# Side-chain changes in a minibinder against a bacterial RNA polymerase sigma factor

The target is a bacterial RNA polymerase sigma factor.

Target sequence: MQAEQPDEELMLAYGAGNASAFEVLYSRHRGPLFRFMMRQVREHGTAEELYQDVWQRVITARERYRPEAKFTTWLYQIAHNRLTDHWRAQSHRPPAPEDAVERAEREPDPHTPERQLSAFEERRRLQLALEELPAEQREAVMLRLEQELSLEEIGEITGVGRETVKSRLRYALDKLRQRLNT

Starting binder sequence: MDKFSMLGILLQSVKLGLKIQLYIVEEEAGGGASPATRRRMRRLRRQIRAAHAALMVQVRKDRAENRRERAAQ

All structures and binding effects described here are predicted by computation, and none has been measured.

## Round 1: Y23F

The predicted effect of Y23F is a decrease in binding. Y23, on the binder's first helix, rests against target residues L145 and L173. Phenylalanine lacks only the hydroxyl, but the variant cannot be placed reliably on the target, so contacts do not explain the loss. The starting sequence remains the working design.

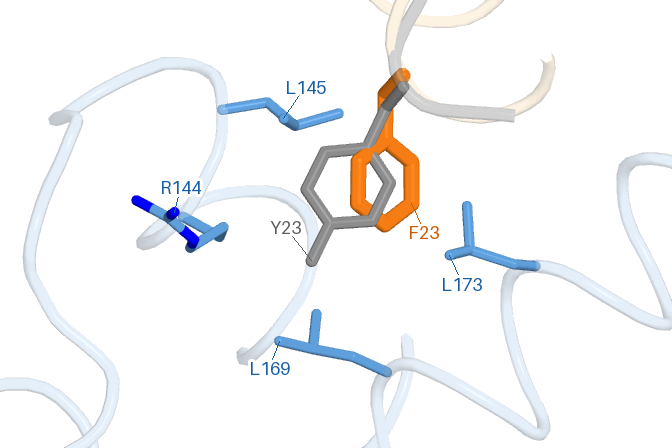
Y23F overlaid on the earlier pose near target L145 and L173, with the old side chain gray, the new one orange and target residues blue. Here and below, any dashes link polar atoms that lie close in one sampled model; the text goes by what most predictions agree on, which may be fewer bonds.

## Round 2: K19L/I24Y

The K19L/I24Y variant is expected to bind more weakly than the working design. On the first helix, binder K19 forms a salt bridge with target E148 and a hydrogen bond to the backbone of target L145, while binder I24 meets target L173 and R177. Leucine can form neither polar bond, and tyrosine is much bulkier than isoleucine. Either could be responsible, and the variant's pose is uncertain. Both are dropped.

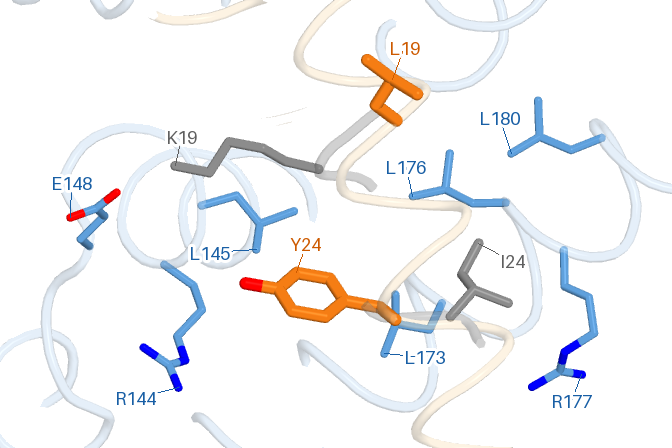
K19L/I24Y overlaid on the earlier pose, with target L145, E148, L173 and R177.

## Round 3: Q12Y/E28A

Predicted binding worsens with Q12Y/E28A. Binder Q12 hydrogen-bonds to target R35 and E146, and binder E28, farther along the first helix, pairs with target R177. No dependable pose emerges for the variant. Losing the amide or the carboxylate could matter, but their effects cannot be separated. Neither change is kept.

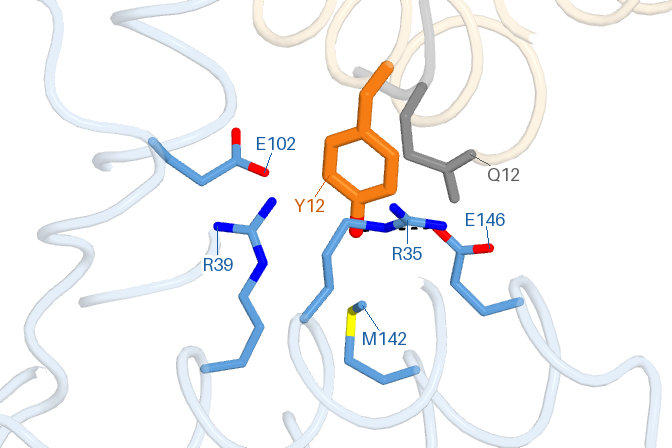
Q12Y with target R35, R39, M142 and E146.

## Round 4: Y23A

Y23A is predicted to render the binder far more potent at binding the target. Where the tyrosine touches both target L145 and L173, alanine reaches only L173, and binder Q12 also loses its hydrogen bond to target E146. A large gain despite these losses suggests that an aromatic ring crowds this site, whereas a small, helix-favoring residue fits. Phenylalanine would not relieve that crowding, although its deficit against tyrosine remains unexplained. Y23A enters the working design.

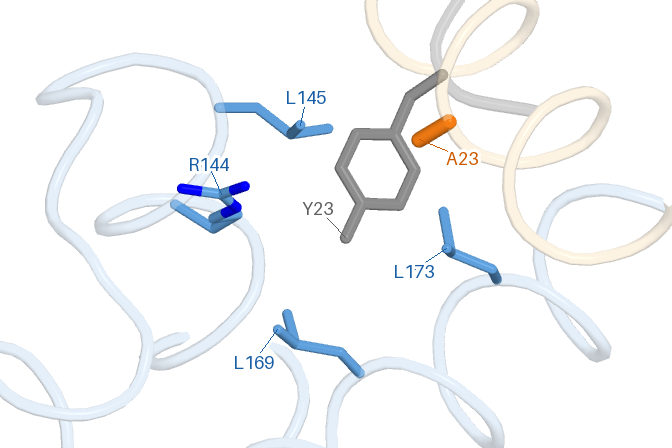
Y23A with target R144, L145, L169 and L173.

## Round 5: I24E

In modelled binding, the I24E variant falls far short of the working design. Binder I24 lies against target L173 and R177. Glutamate might in principle pair with the arginine, but no reliable pose supports this. The likely cost is a charge placed beside the leucine, where a hydrophobic side chain fits better. Isoleucine stays.

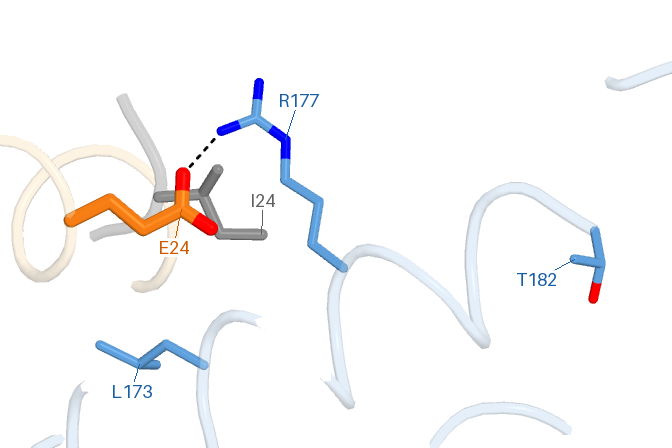
I24E with target L173, R177 and T182.

## Round 6: S13Q/L16F

For S13Q/L16F, the computed result is a decrease in binding. Binder S13 sits against target R123, which glutamine only grazes. Binder L16 nestles among target L126, M142 and L145, whereas phenylalanine meets R39, L145 and E146, a more polar setting.

Other contacts shift too. Binder M6 and L10 leave target F120, and binder I9 leaves target R123, while binder D2, I20 and I24 gain contacts. The larger side chains may displace the first helix, though neither can be blamed alone. The pair is set aside.

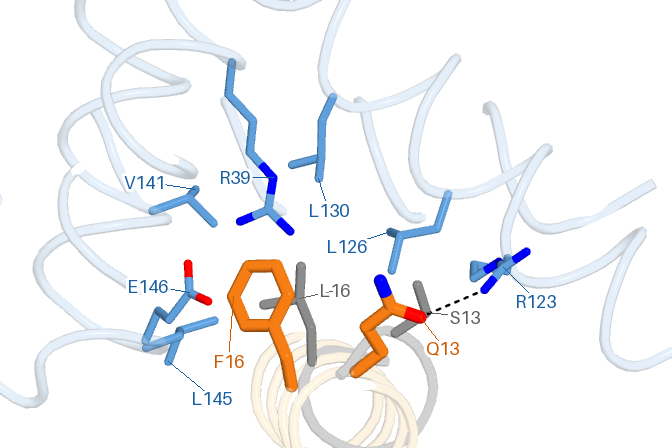
S13Q/L16F with target R39, R123, L126, L145 and E146.

## Round 7: Q12R

The Q12R variant is expected to show stronger binding than the working design. Binder Q12 hydrogen-bonds to target R35, and the new arginine lies against that residue despite their shared positive charge. Arginines can stack through their flat guanidinium groups, which might offset the repulsion, but the contacts do not clearly account for the gain. Q12R is carried forward.

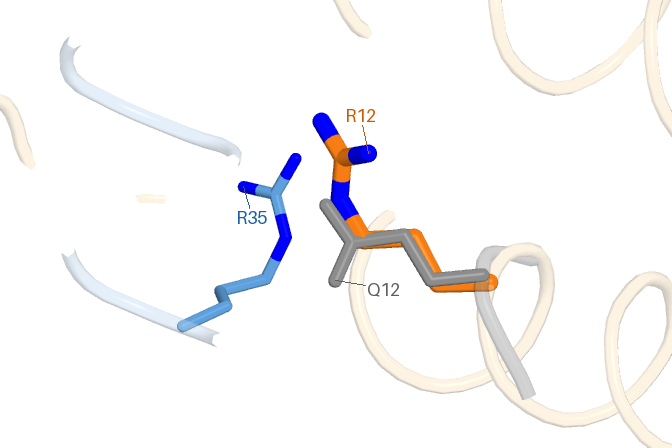
Q12R beside target R35.

## Round 8: F4I/I9S

Modelled binding holds with F4I/I9S. F4, in the binder's N-terminal loop, only brushes target R35, and isoleucine finds no lasting partner. On the first helix, binder I9 gives up its packing against target R123 for a serine hydrogen bond to the same residue. This may be an even trade, and the working design is left as it is.

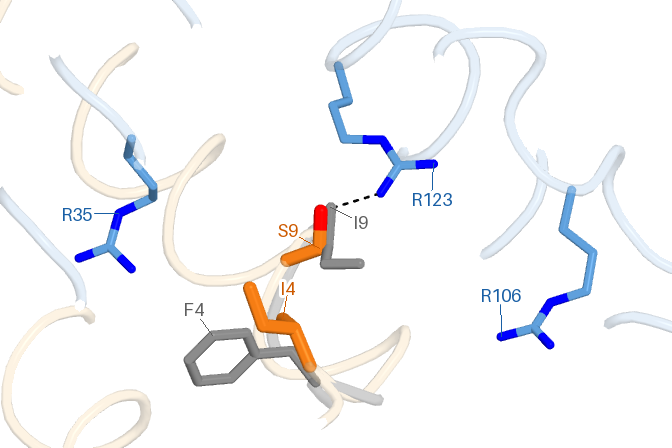
F4I/I9S with target R35, R106 and R123.

## Round 9: K19R/Q21T

According to the prediction, K19R/Q21T may make the binder less potent at binding the target. Binder R19 preserves lysine's bonds to target E148 and the L145 backbone, and it also leans on E148. Binder Q21 touches target T182, which the shorter threonine scarcely reaches. With so much preserved, the contacts offer no clear cause. Neither change is retained.

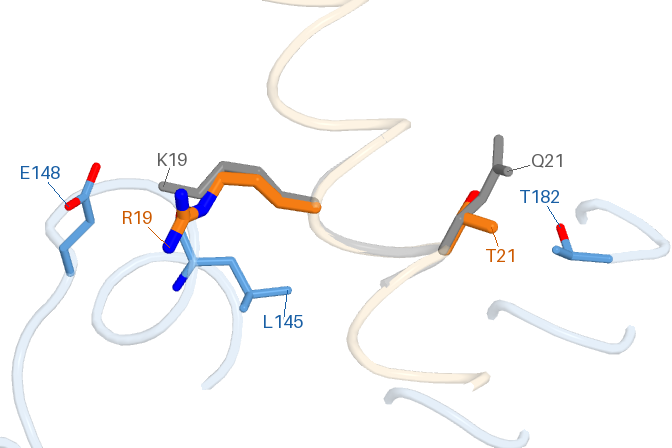
K19R/Q21T with target L145, E148 and T182.

## Round 10: I20Y

The I20Y variant greatly underperforms the working design in predicted binding. Binder I20 projects from the first helix onto target L145 and L176. A large ring with a polar tip probably fits poorly against these leucines, although the variant has no trustworthy pose to confirm it. The change is discarded.

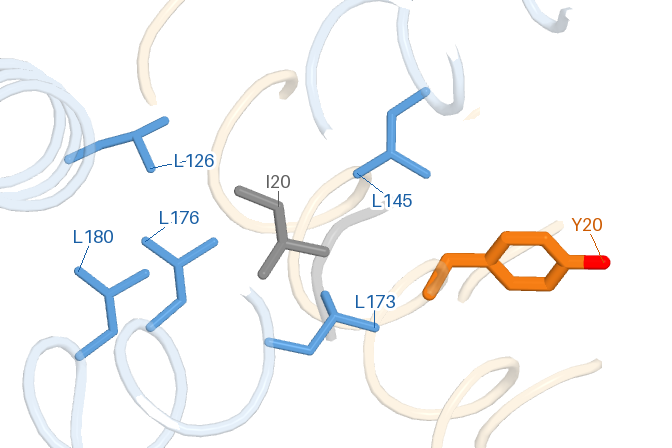
I20Y overlaid on the earlier pose, with target L126, L145, L176 and L180.

## Round 11: R12D

The computed effect of R12D is reduced binding. Aspartate replaces the like-charge pairing of binder R12 and target R35 with salt bridges to target R35 and R39, but it also lies near the negative target E146. Among other shifts, binder E27 loses contact with target R170. Repulsion from E146 or the shorter side chain may outweigh the new bridges. Arginine is retained.

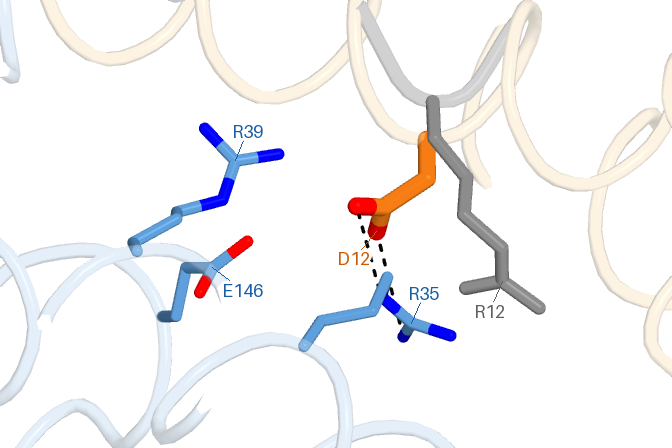
R12D with target R35, R39 and E146.

## Round 12: K61R

The K61R variant is expected to bind on par with the working design. Position 61 lies on the binder's second helix, where neither lysine nor arginine touches the target consistently. A swap that conserves charge there plausibly has little to act on, and lysine stays.

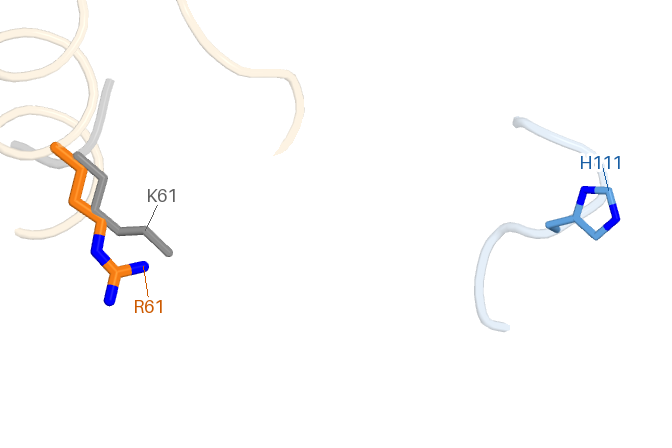
K61R with target H111.

## Round 13: Q21R

Computed binding is essentially unchanged with Q21R. Binder Q21 contacts target T182, while arginine settles on no target residue. That contact therefore appears dispensable, which hints, without proving it, that K19R contributes to the loss in round 9. Glutamine remains.

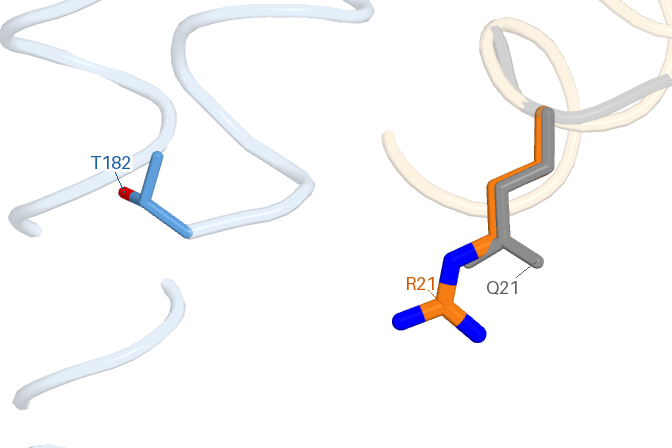
Q21R with target T182.

## Round 14: I20L

I20L is predicted to leave the binder far less potent at binding the target. Leucine matches isoleucine in size and hydrophobicity but branches one carbon farther from the backbone. The variant yields no convincing pose, so the fate of the contacts with target L145 and L176 is unknown. Together with I20Y, the result suggests that this site selects for shape. Isoleucine is kept.

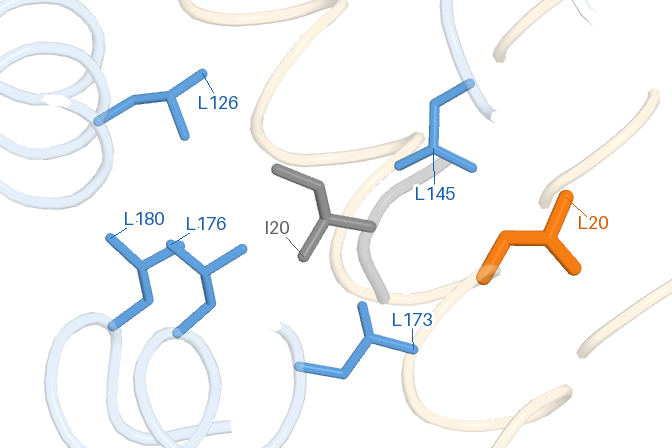
I20L overlaid on the earlier pose, with target L126, L145, L176 and L180.

## Round 15: F4E/E27M

In modelled binding, the F4E/E27M variant outperforms the working design. In the binder's loop, E4 forms a salt bridge with target R35, which phenylalanine hardly touches. On the first helix, binder M27 keeps glutamate's contact with target R170 and adds target L173, and binder E28 gains packing against target R177. Both the charge pairing and the added hydrophobic contact are plausible contributors, but neither is tested alone. Both changes join the working design.

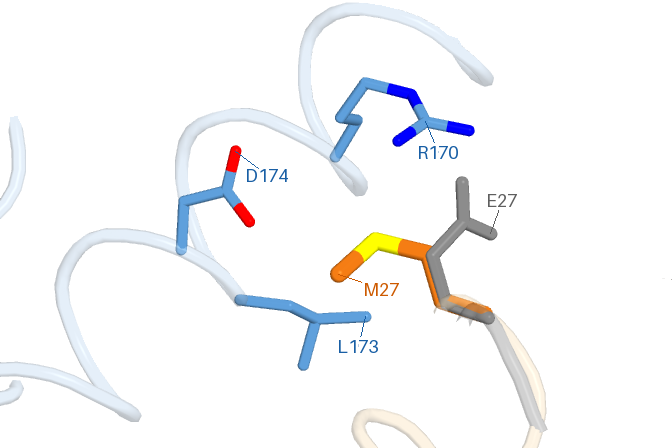
E27M with target R170, L173 and D174.

## Round 16: I24F

For I24F, the predicted outcome is a large decrease in binding. Phenylalanine keeps isoleucine's contacts with target L173 and R177 and reaches L176 as well. However, binder L16 no longer rests against target E146, nor binder E28 against target R177. The ring may gain its local contact by pushing the helix out of position. The change is rejected.

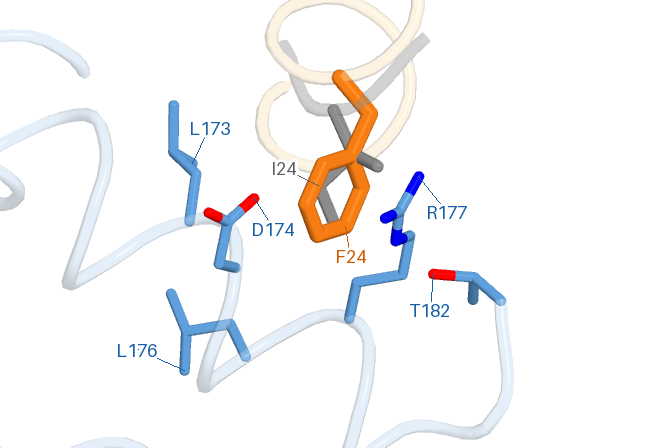
I24F with target L173, L176 and R177.

## Round 17: I20Y

The I20Y variant, now on a background that includes F4E/E27M, is expected to bind far more weakly than the working design. Binder I20 still sits against target L145 and L176, and tyrosine again leaves the pose unresolved. The changes elsewhere apparently do nothing to make room for the ring, and isoleucine stays.

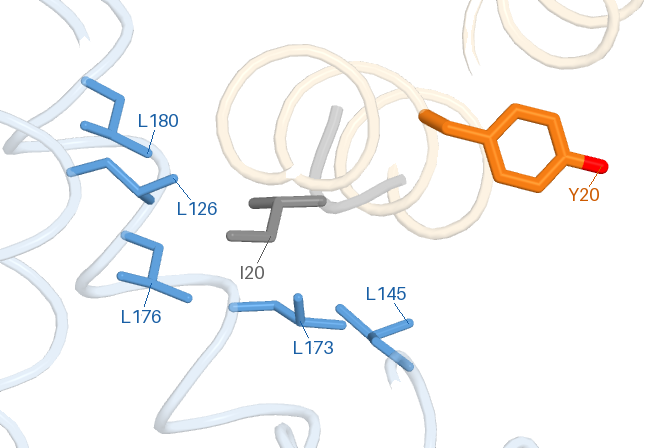
I20Y overlaid on the earlier pose, with target L145, L173, L176 and L180.

## The design with F4E/Q12R/Y23A/E27M

The best design of the series carries F4E/Q12R/Y23A/E27M. It is predicted to bind far better than the starting sequence, and its interface is modelled with confidence.

Final binder sequence: MDKESMLGILLRSVKLGLKIQLAIVEMEAGGGASPATRRRMRRLRRQIRAAHAALMVQVRKDRAENRRERAAQ

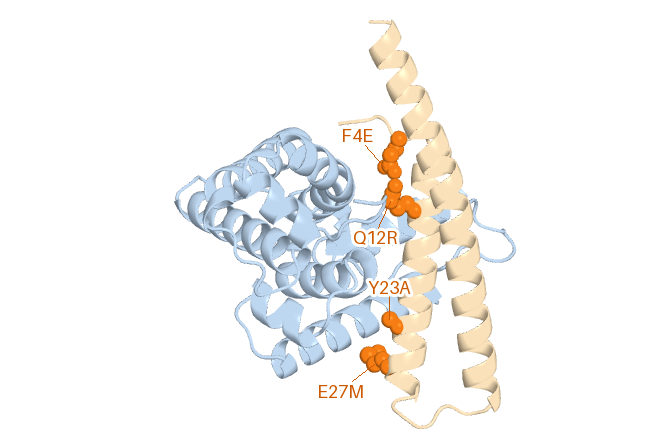
The whole final complex, with the target pale blue, the binder pale orange and the side chains of F4E/Q12R/Y23A/E27M as orange spheres.

## What the target wants from a binder

The predictions favor a first helix that lays closely fitting aliphatic side chains on the target's leucine-rich surface. Binder L16 covers target L126, M142 and L145, binder I20 meets target L145 and L176, and binder I24 meets target L173 and R177. Isoleucine is preferred over every alternative tried at positions 20 and 24. Position 23 is best kept small, with alanine giving the largest predicted gain. Earlier in the helix, binder I9, L10 and S13 gather around target R123.

Around this core, the predictions favor binder K19 against target E148 and the L145 backbone, binder E28 against target R177, and binder R12 alongside target R35. Glutamate at binder position 4 and methionine at 27 are favored as a pair, reaching target R35 and the R170/L173 patch respectively. Binder positions 21 and 61 accept arginine with little predicted effect.

The predictions disfavor aromatic rings at binder positions 20, 23 and 24, even leucine at 20, and acidic residues at 12 and 24. An added contact or salt bridge does not by itself improve predicted binding, and the fit of the whole helix appears to matter more.